Binding this site on the nucleoside 2-deoxyribosyltransferase of Candidatus Paceibacterota means covering a patch of aromatic and aliphatic side chains, spread over helices and loops, while accommodating the charged groups among them. Nonpolar surface benefits from burial, whereas a charge removed from water needs a new partner. The binder is a 122-residue nanobody, numbered sequentially rather than by an antibody scheme. All structures and binding outcomes here are computed predictions, not experimental measurements.

Target sequence: MKAFFTGSPRALKDYTAEHQQIYEAISRCGFTHLSDLVIKADPVAFYEKTNDEVFCHYKDTIECLKKADVLIAEISFHSLSMGYLVEKALGMNKPVIVLHQKNLTPFFFTGIENERLQIVAYDQSNVFEVVKNSLEYALTKQDVRFDFFVSSKISQFLDLVARVKKVPRSVYLRTLIERDMQTPEMKELIEANN

Starting design: QVQLQESGGGSVQPGGSLTLSCAASGYTISDAVMGWFRQAPGKENEGVAAIFSSGGTTTYADSVKGRFTISRDNAKDTVYLRMNSLKPEDTAIYYCASFSYDEEEKPFYEYWGQGTQVTVSS

A model of the two together, with the target as the first chain:
Amino acid sequence: MKAFFTGSPRALKDYTAEHQQIYEAISRCGFTHLSDLVIKADPVAFYEKTNDEVFCHYKDTIECLKKADVLIAEISFHSLSMGYLVEKALGMNKPVIVLHQKNLTPFFFTGIENERLQIVAYDQSNVFEVVKNSLEYALTKQDVRFDFFVSSKISQFLDLVARVKKVPRSVYLRTLIERDMQTPEMKELIEANN
Amino acid sequence: QVQLQESGGGSVQPGGSLTLSCAASGYTISDAVMGWFRQAPGKENEGVAAIFSSGGTTTYADSVKGRFTISRDNAKDTVYLRMNSLKPEDTAIYYCASFSYDEEEKPFYEYWGQGTQVTVSS
Repeated sequence: MKAFFTGSPRALKDYTAEHQQIYEAISRCGFTHLSDLVIKADPVAFYEKTNDEVFCHYKDTIECLKKADVLIAEISFHSLSMGYLVEKALGMNKPVIVLHQKNLTPFFFTGIENERLQIVAYDQSNVFEVVKNSLEYALTKQDVRFDFFVSSKISQFLDLVARVKKVPRSVYLRTLIERDMQTPEMKELIEANN
Repeated sequence: QVQLQESGGGSVQPGGSLTLSCAASGYTISDAVMGWFRQAPGKENEGVAAIFSSGGTTTYADSVKGRFTISRDNAKDTVYLRMNSLKPEDTAIYYCASFSYDEEEKPFYEYWGQGTQVTVSS
């Protein structure tokens, strides 16, 4: 499982300890980090490198989101940039965990109605348990609704199969796709694009 | 040069309405997350509303939900905050802010307006 952990640039120097605690908690939950920028920055060197070279280019950030199984964002202050990243991740159907310090609820996210979005308070005494529980819940929300048009011939075939095999049409389709995912050709394709 | 300019502030009685505008110049807001923030005397800056770039998803602080509406007109590079049922506690300087991505510059940057005063007097 791959995690993309990030936080507001404004919080970097003020929340270094919190960022490290969250980063370590994610690792302890068995997730592989896609980026360590939020914890590797030397505050002095970071400010001297606060041009394009210090932050991931937008394309690099979107590539991390595409590879991620979950986005974790520490947002204890209002940040339009973090709001942008969260909305992009939800648009990709990625689970998102917004972590904030107790009593610092970020308003940008309280109006978003998405079951893949968790907004969770933490403090230094409970950060591991909060991260663990949030990640466990996030994994339950990776399923997506997928709709498409089919020909009348395909529709009639699906109706026949559902009746004869006594399974829902969606179960039959899912099973076919899951079988194809397990073929040697598709496994090689998947591994080559990781 | 990028600039955000708020307008539409003023004085109003409780229960009244105002519409704030925020005109952007020097860039196109179509891919930006736009937001309104406010600062009352002696209080910290707080978020009021935001509107996202994709599909126009809107979010609101609990204190203004149901009373305020944020909207955007990308053709005019302008964001609006329609404020209904105004209360004395809505008195503040209102700031427009934006975050956008530019492939030729830093991937994360913010712009802020100068603010416009809204006063709701009982």

In the starting model, the binder's V33 in CDR1 meets target Y84, and framework F37 covers target H78, L80, F107 and F108. In CDR2, A50 and T59 lie against target F108, and F52 against target G83, E87 and I112. CDR3 places F99 on target L80, S81 and Y84, and Y101 on target Y58. Residues belong to the binder unless assigned to the target. Each variant is built on and compared with the working design, the best so far.

F99L/Y101F ranks far lower than the starting design. Both replacements alter CDR3 rings that rest on the target's helices, one removing aromatic character and the other a hydroxyl. The variant has no reliably modelled position, and the two effects cannot be separated.

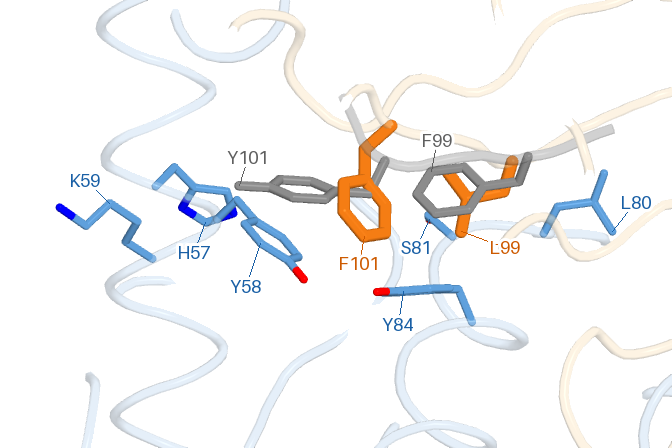
F99L/Y101F near target Y58, L80, S81 and Y84, with old side chains gray, new ones orange and target residues blue. Throughout, dashed lines are the polar contacts of just the one model drawn; some don't hold up in repeat predictions, and the text doesn't count them.

F99L alone is also strongly disfavored by the calculation, again without a dependable complex. Leucine remains hydrophobic, so the surface formed by target L80, S81 and Y84 probably favors the reach and flat face of phenylalanine.

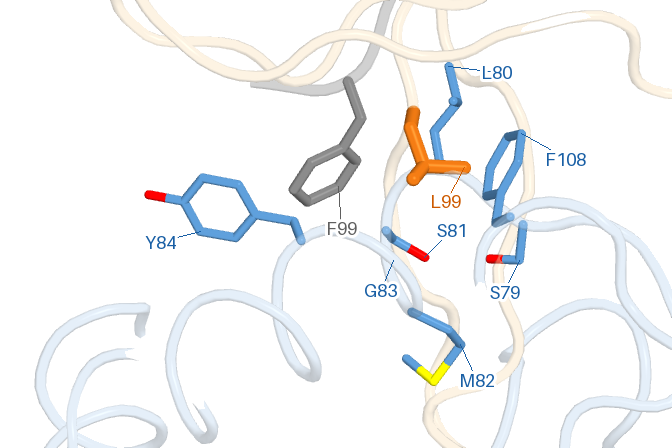
F99L laid onto the earlier design's pose, near target L80, S81 and Y84.

With F108S, computed binding goes up, and this becomes the working design. The binder's F108 in CDR3 has no consistent target contact, while serine only grazes target V54, F55 and Y58. The backbone of Y101, however, gains a hydrogen bond to target Y84, suggesting that removing an idle, bulky ring lets the loop settle better.

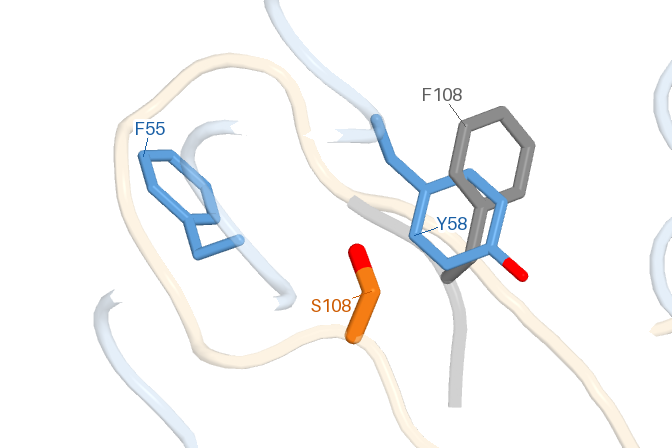
F108S near target F55 and Y58, with the old binder laid onto the new pose.

F99Y is predicted to bind worse. Tyrosine keeps the contacts with target L80, S81 and Y84 but loses the one that F99 now makes with target Y58. The added hydroxyl may shift the ring or be costly to bury.

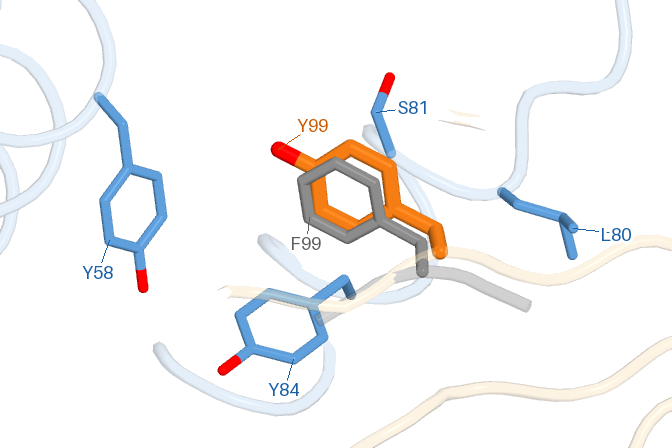
F99Y among target Y58, L80, S81 and Y84.

S54R/F99N sends computed binding sharply down. In the working design, the backbone of S54 in CDR2 hydrogen-bonds to target E87; the variant cannot be placed with confidence. A small polar amide is plausibly a poor substitute for the F99 ring, although the arginine may contribute.

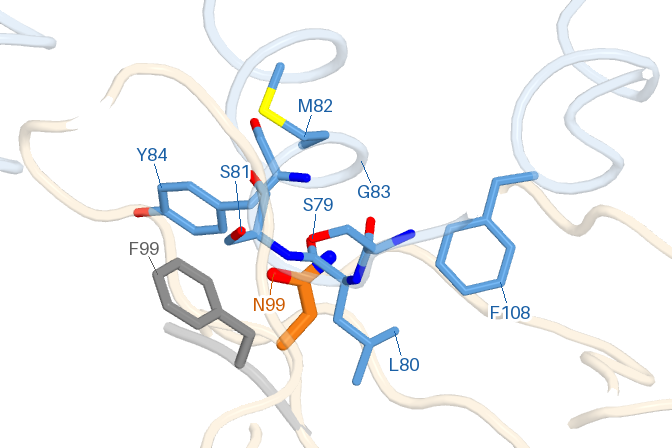
F99N laid onto the earlier design's pose, near target L80, S81 and Y84.

S98Y/Y101I ranks lower. Position 98 in CDR3 only brushes target L80 with either side chain, though A97 gains contact there. Y101 spans target F55, Y58, K59, I62 and Y84 and hydrogen-bonds to the target's K59 backbone, whereas isoleucine retains only packing and a backbone hydrogen bond with target Y84. That smaller footprint is the likelier cause.

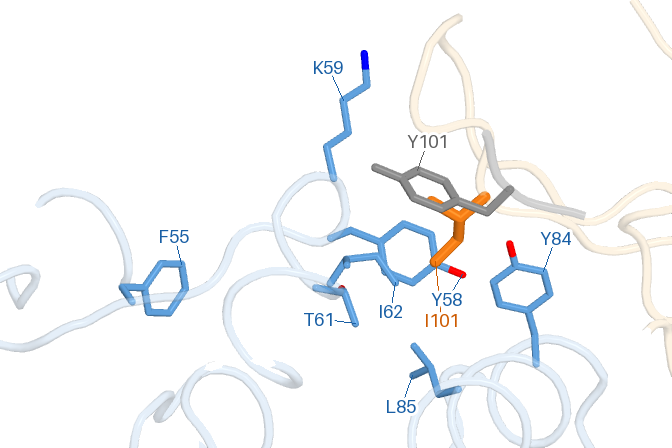
Y101I near target F55, Y58, K59, I62 and Y84.

P107I leaves computed binding about the same and is not kept. In CDR3, isoleucine rests on target F55, which proline scarcely reaches, and E103 gains a salt bridge to target K88. Meanwhile Y101 loses target F55 and E110 loses its salt bridge to target R10, so the changes may cancel.

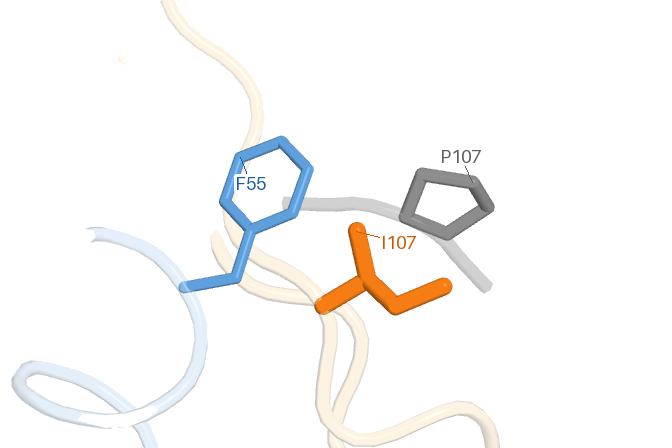
P107I beside target F55, with the old binder laid onto the new pose.

Y101D is predicted to bind far worse. No trustworthy complex emerges, but a short carboxylate presumably cannot reproduce the ring's broad contact with the target's helices. The nearby positive charge of target K59 apparently does not compensate.

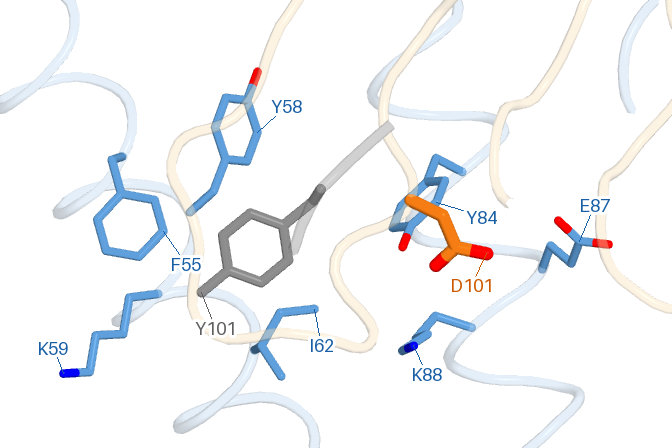
Y101D laid onto the earlier design's pose, near target Y58, K59, I62 and Y84.

V33L/K106E is favored by the calculation and joins F108S in the working design. The longer leucine extends the CDR1 contact from target Y84 to target L80 and G83, while glutamate in CDR3 lies against target F55, which lysine only skims. F52 loses target G83, and E110 its salt bridge to target R10. Fuller packing may outweigh these losses, though neither replacement is isolated.

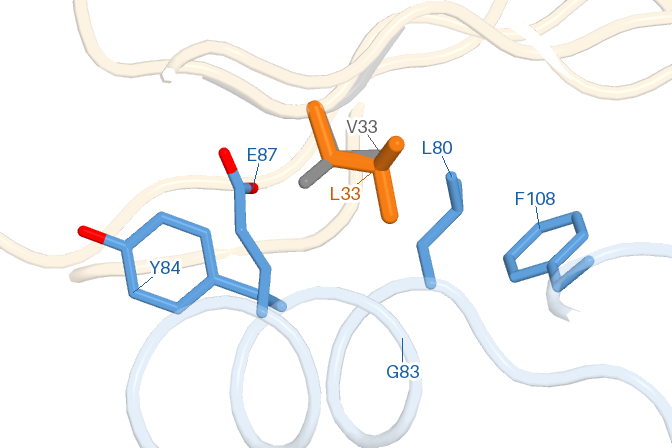
V33L near target L80, G83 and Y84.

Computed binding goes down with L33V/Y109K. Valine gives up target L80 and G83, and lysine in CDR3 loses the contact between Y109 and target N51. F52 regains target G83, but E106 leaves target F55. The result is consistent with a preference for leucine at 33, without proving it.

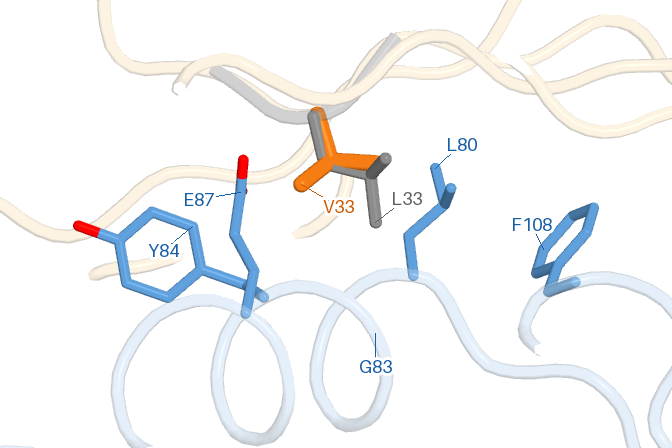
L33V near target L80, G83 and Y84.

A50D/E106L ranks far lower and yields no reliable binding geometry. Beforehand, A50 touches target F108 and E106 touches target F55. Burying a carboxylate against the target's aromatic loop is a likely penalty, although the leucine could share responsibility.

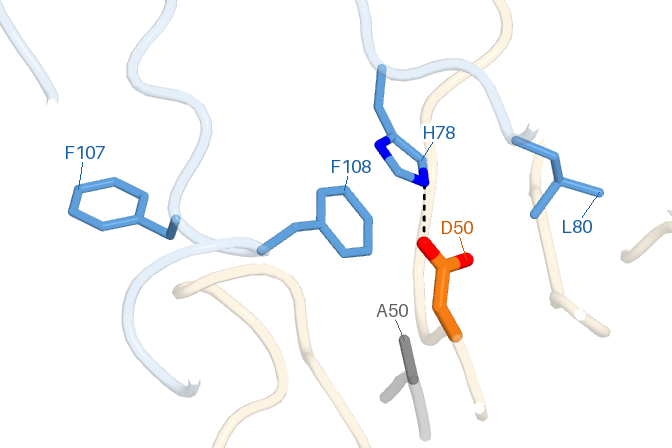
A50D near target H78, L80, F107 and F108.

A50V/S53T is predicted to bind better, and both CDR2 replacements enter the working design. Valine reaches target F107 as well as target F108. Threonine preserves serine's backbone and side-chain hydrogen bonds to target E87 and adds packing against it. F52 gains target G83, F108 and F109, while Y101 and E106 lose target F55. Together, the slightly larger side chains appear to tighten the fit of CDR2.

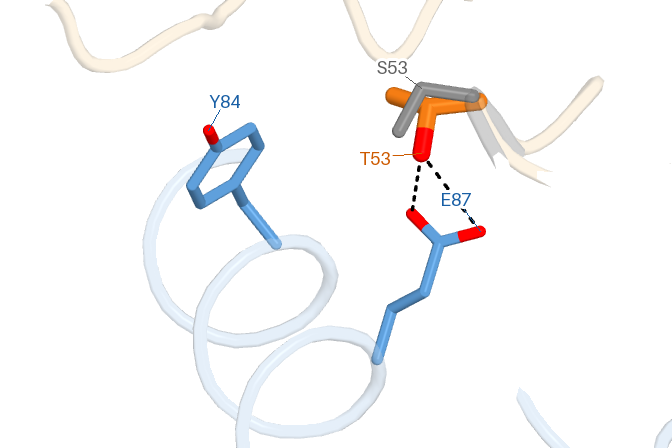
S53T beside target Y84 and E87.

The calculation strongly disfavors Y101K. Lysine keeps target I62 and Y84 but loses target Y58 and K59. Elsewhere, F99 loses target Y58, P107 loses target C56, and E110 loses its hydrogen bond to the backbone of target L80. A flexible cation near target K59 seems unable to brace CDR3 as the ring does.

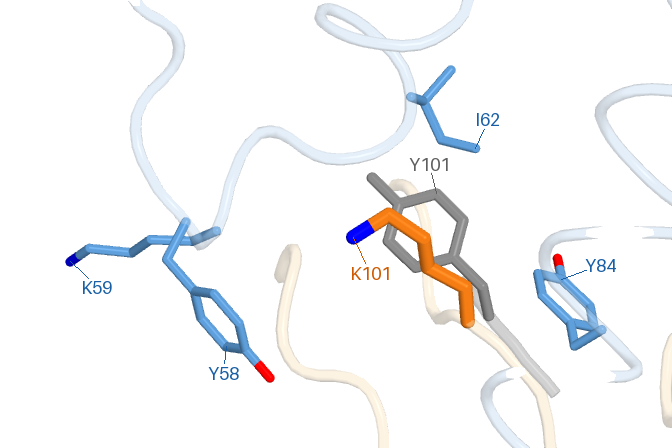
Y101K among target Y58, K59, I62 and Y84.

S54A/T57G ranks lower. S54 now hydrogen-bonds to target E87 through both backbone and side chain, and alanine keeps neither bond. Glycine, also in CDR2, removes a marginal contact with target G111 and I112, while F52 loses target G83 and P107 loses target C56. The missing hydrogen bonds offer one explanation, and added loop flexibility another.

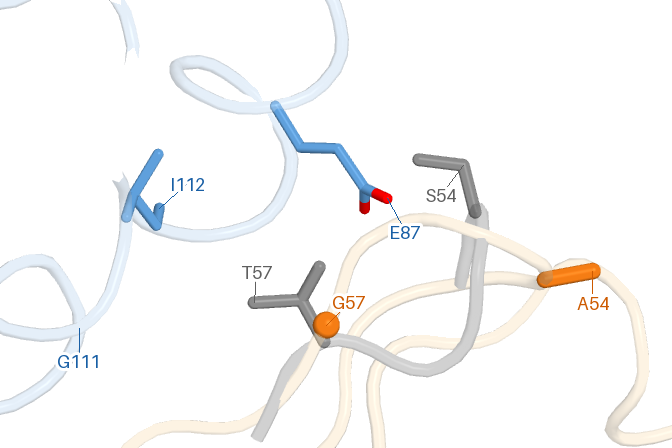
S54A/T57G near target E87, G111 and I112.

With L33P/Y109S, computed binding falls steeply. Proline retains target Y84 but not target L80 or G83, and serine loses the faint contact of Y109 with target F55. E110 gains a hydrogen bond to the backbone of target S81, but S54 loses one to target E87, and Y101 and P107 part from target K59 and C56, respectively. Proline may distort the backbone, though its effect is not isolated.

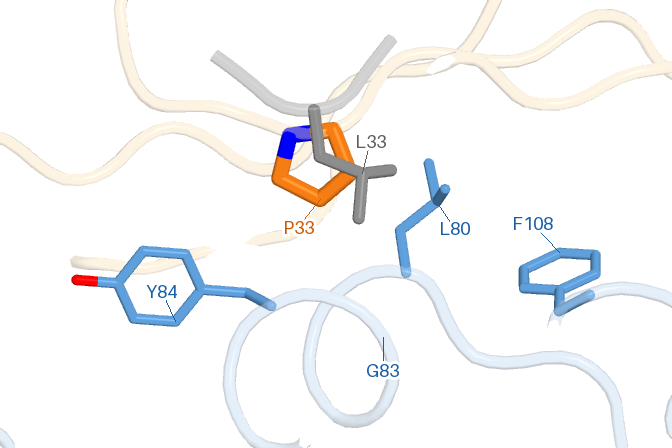
L33P near target L80, G83 and Y84.

Y109K/E110L is disfavored by the calculation. Leucine cannot make E110's salt bridge to target R10 or its hydrogen bond to the backbone of target L80, and lysine finds no lasting partner. V50, F52 and P107 also shed contacts, although E103 pairs with target K66. Losing the carboxylate plausibly matters, but Y109K is common to this and an earlier lower-ranked variant.

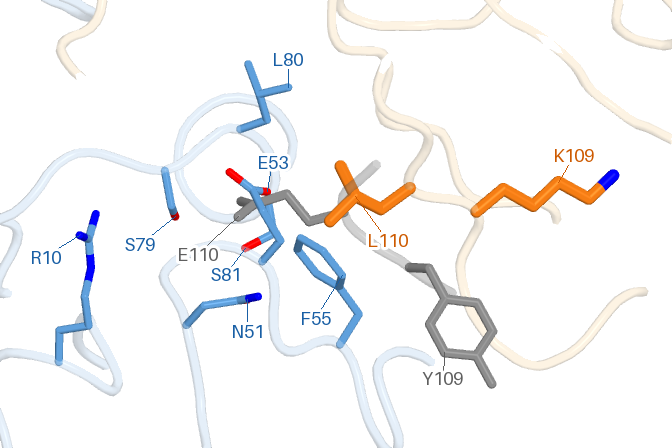
Y109K/E110L near target R10, F55 and L80.

F99T/S108I is predicted to bind worse. Threonine holds target L80 and Y84 but loses target Y58 and S81. Unlike the lightly engaged serine, I108 lies against target H57, S81 and Y84 and forms a backbone-to-backbone hydrogen bond with the histidine. CDR3 appears to rearrange: P107 and Y109 gain contacts, Y101 leaves target Y58 and K59, and E106 approaches the like-charged target D60. The new packing may only partly make up for the missing ring.

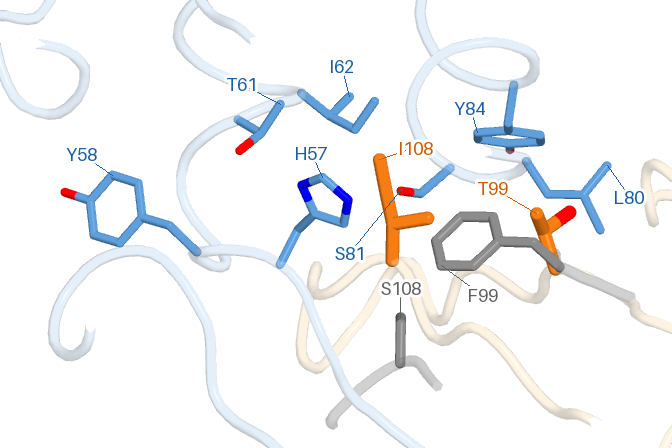
F99T/S108I near target H57, Y58, L80, S81 and Y84.

The best design overall carries V33L/A50V/S53T/K106E/F108S. It ranks far higher than the start, and its interface is predicted with moderate confidence.

Final design: QVQLQESGGGSVQPGGSLTLSCAASGYTISDALMGWFRQAPGKENEGVAVIFTSGGTTTYADSVKGRFTISRDNAKDTVYLRMNSLKPEDTAIYYCASFSYDEEEEPSYEYWGQGTQVTVSS

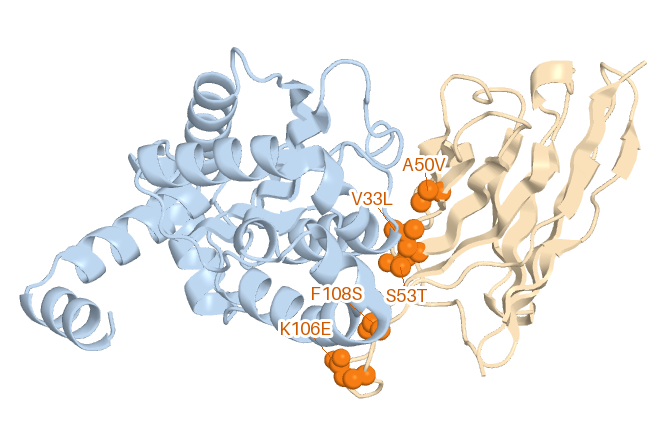
The final complex, with the target pale blue, the binder pale orange and side chains that differ from the start as orange spheres.

For this target, the predictions favor two aromatic anchors in CDR3: phenylalanine at 99 against target Y58, L80, S81 and Y84, and tyrosine at 101 across target Y58, K59, I62 and Y84. Single replacements support both, as well as serine over phenylalanine at binder position 108. Around them, the favored model covers target L80 and the target's aromatic loop with nonpolar L33, F37, V50 and F52. Its polar groups have specific partners: T53 and S54 bond to target E87, T59 to the backbone of target F107 and F108, and E110 to target R10. The preferences at 33, 50, 53, 54 and 110 rest on paired replacements and are less certain, while 37, 52 and 59 are never varied and E106 has no firm final contact.

The predictions argue against shrinking either anchor, adding a hydroxyl at 99 or placing a charge at 101. More tentatively, they discourage a charge at 50, proline at 33, lysine at 109, and removal of the polar partners of target E87 and R10.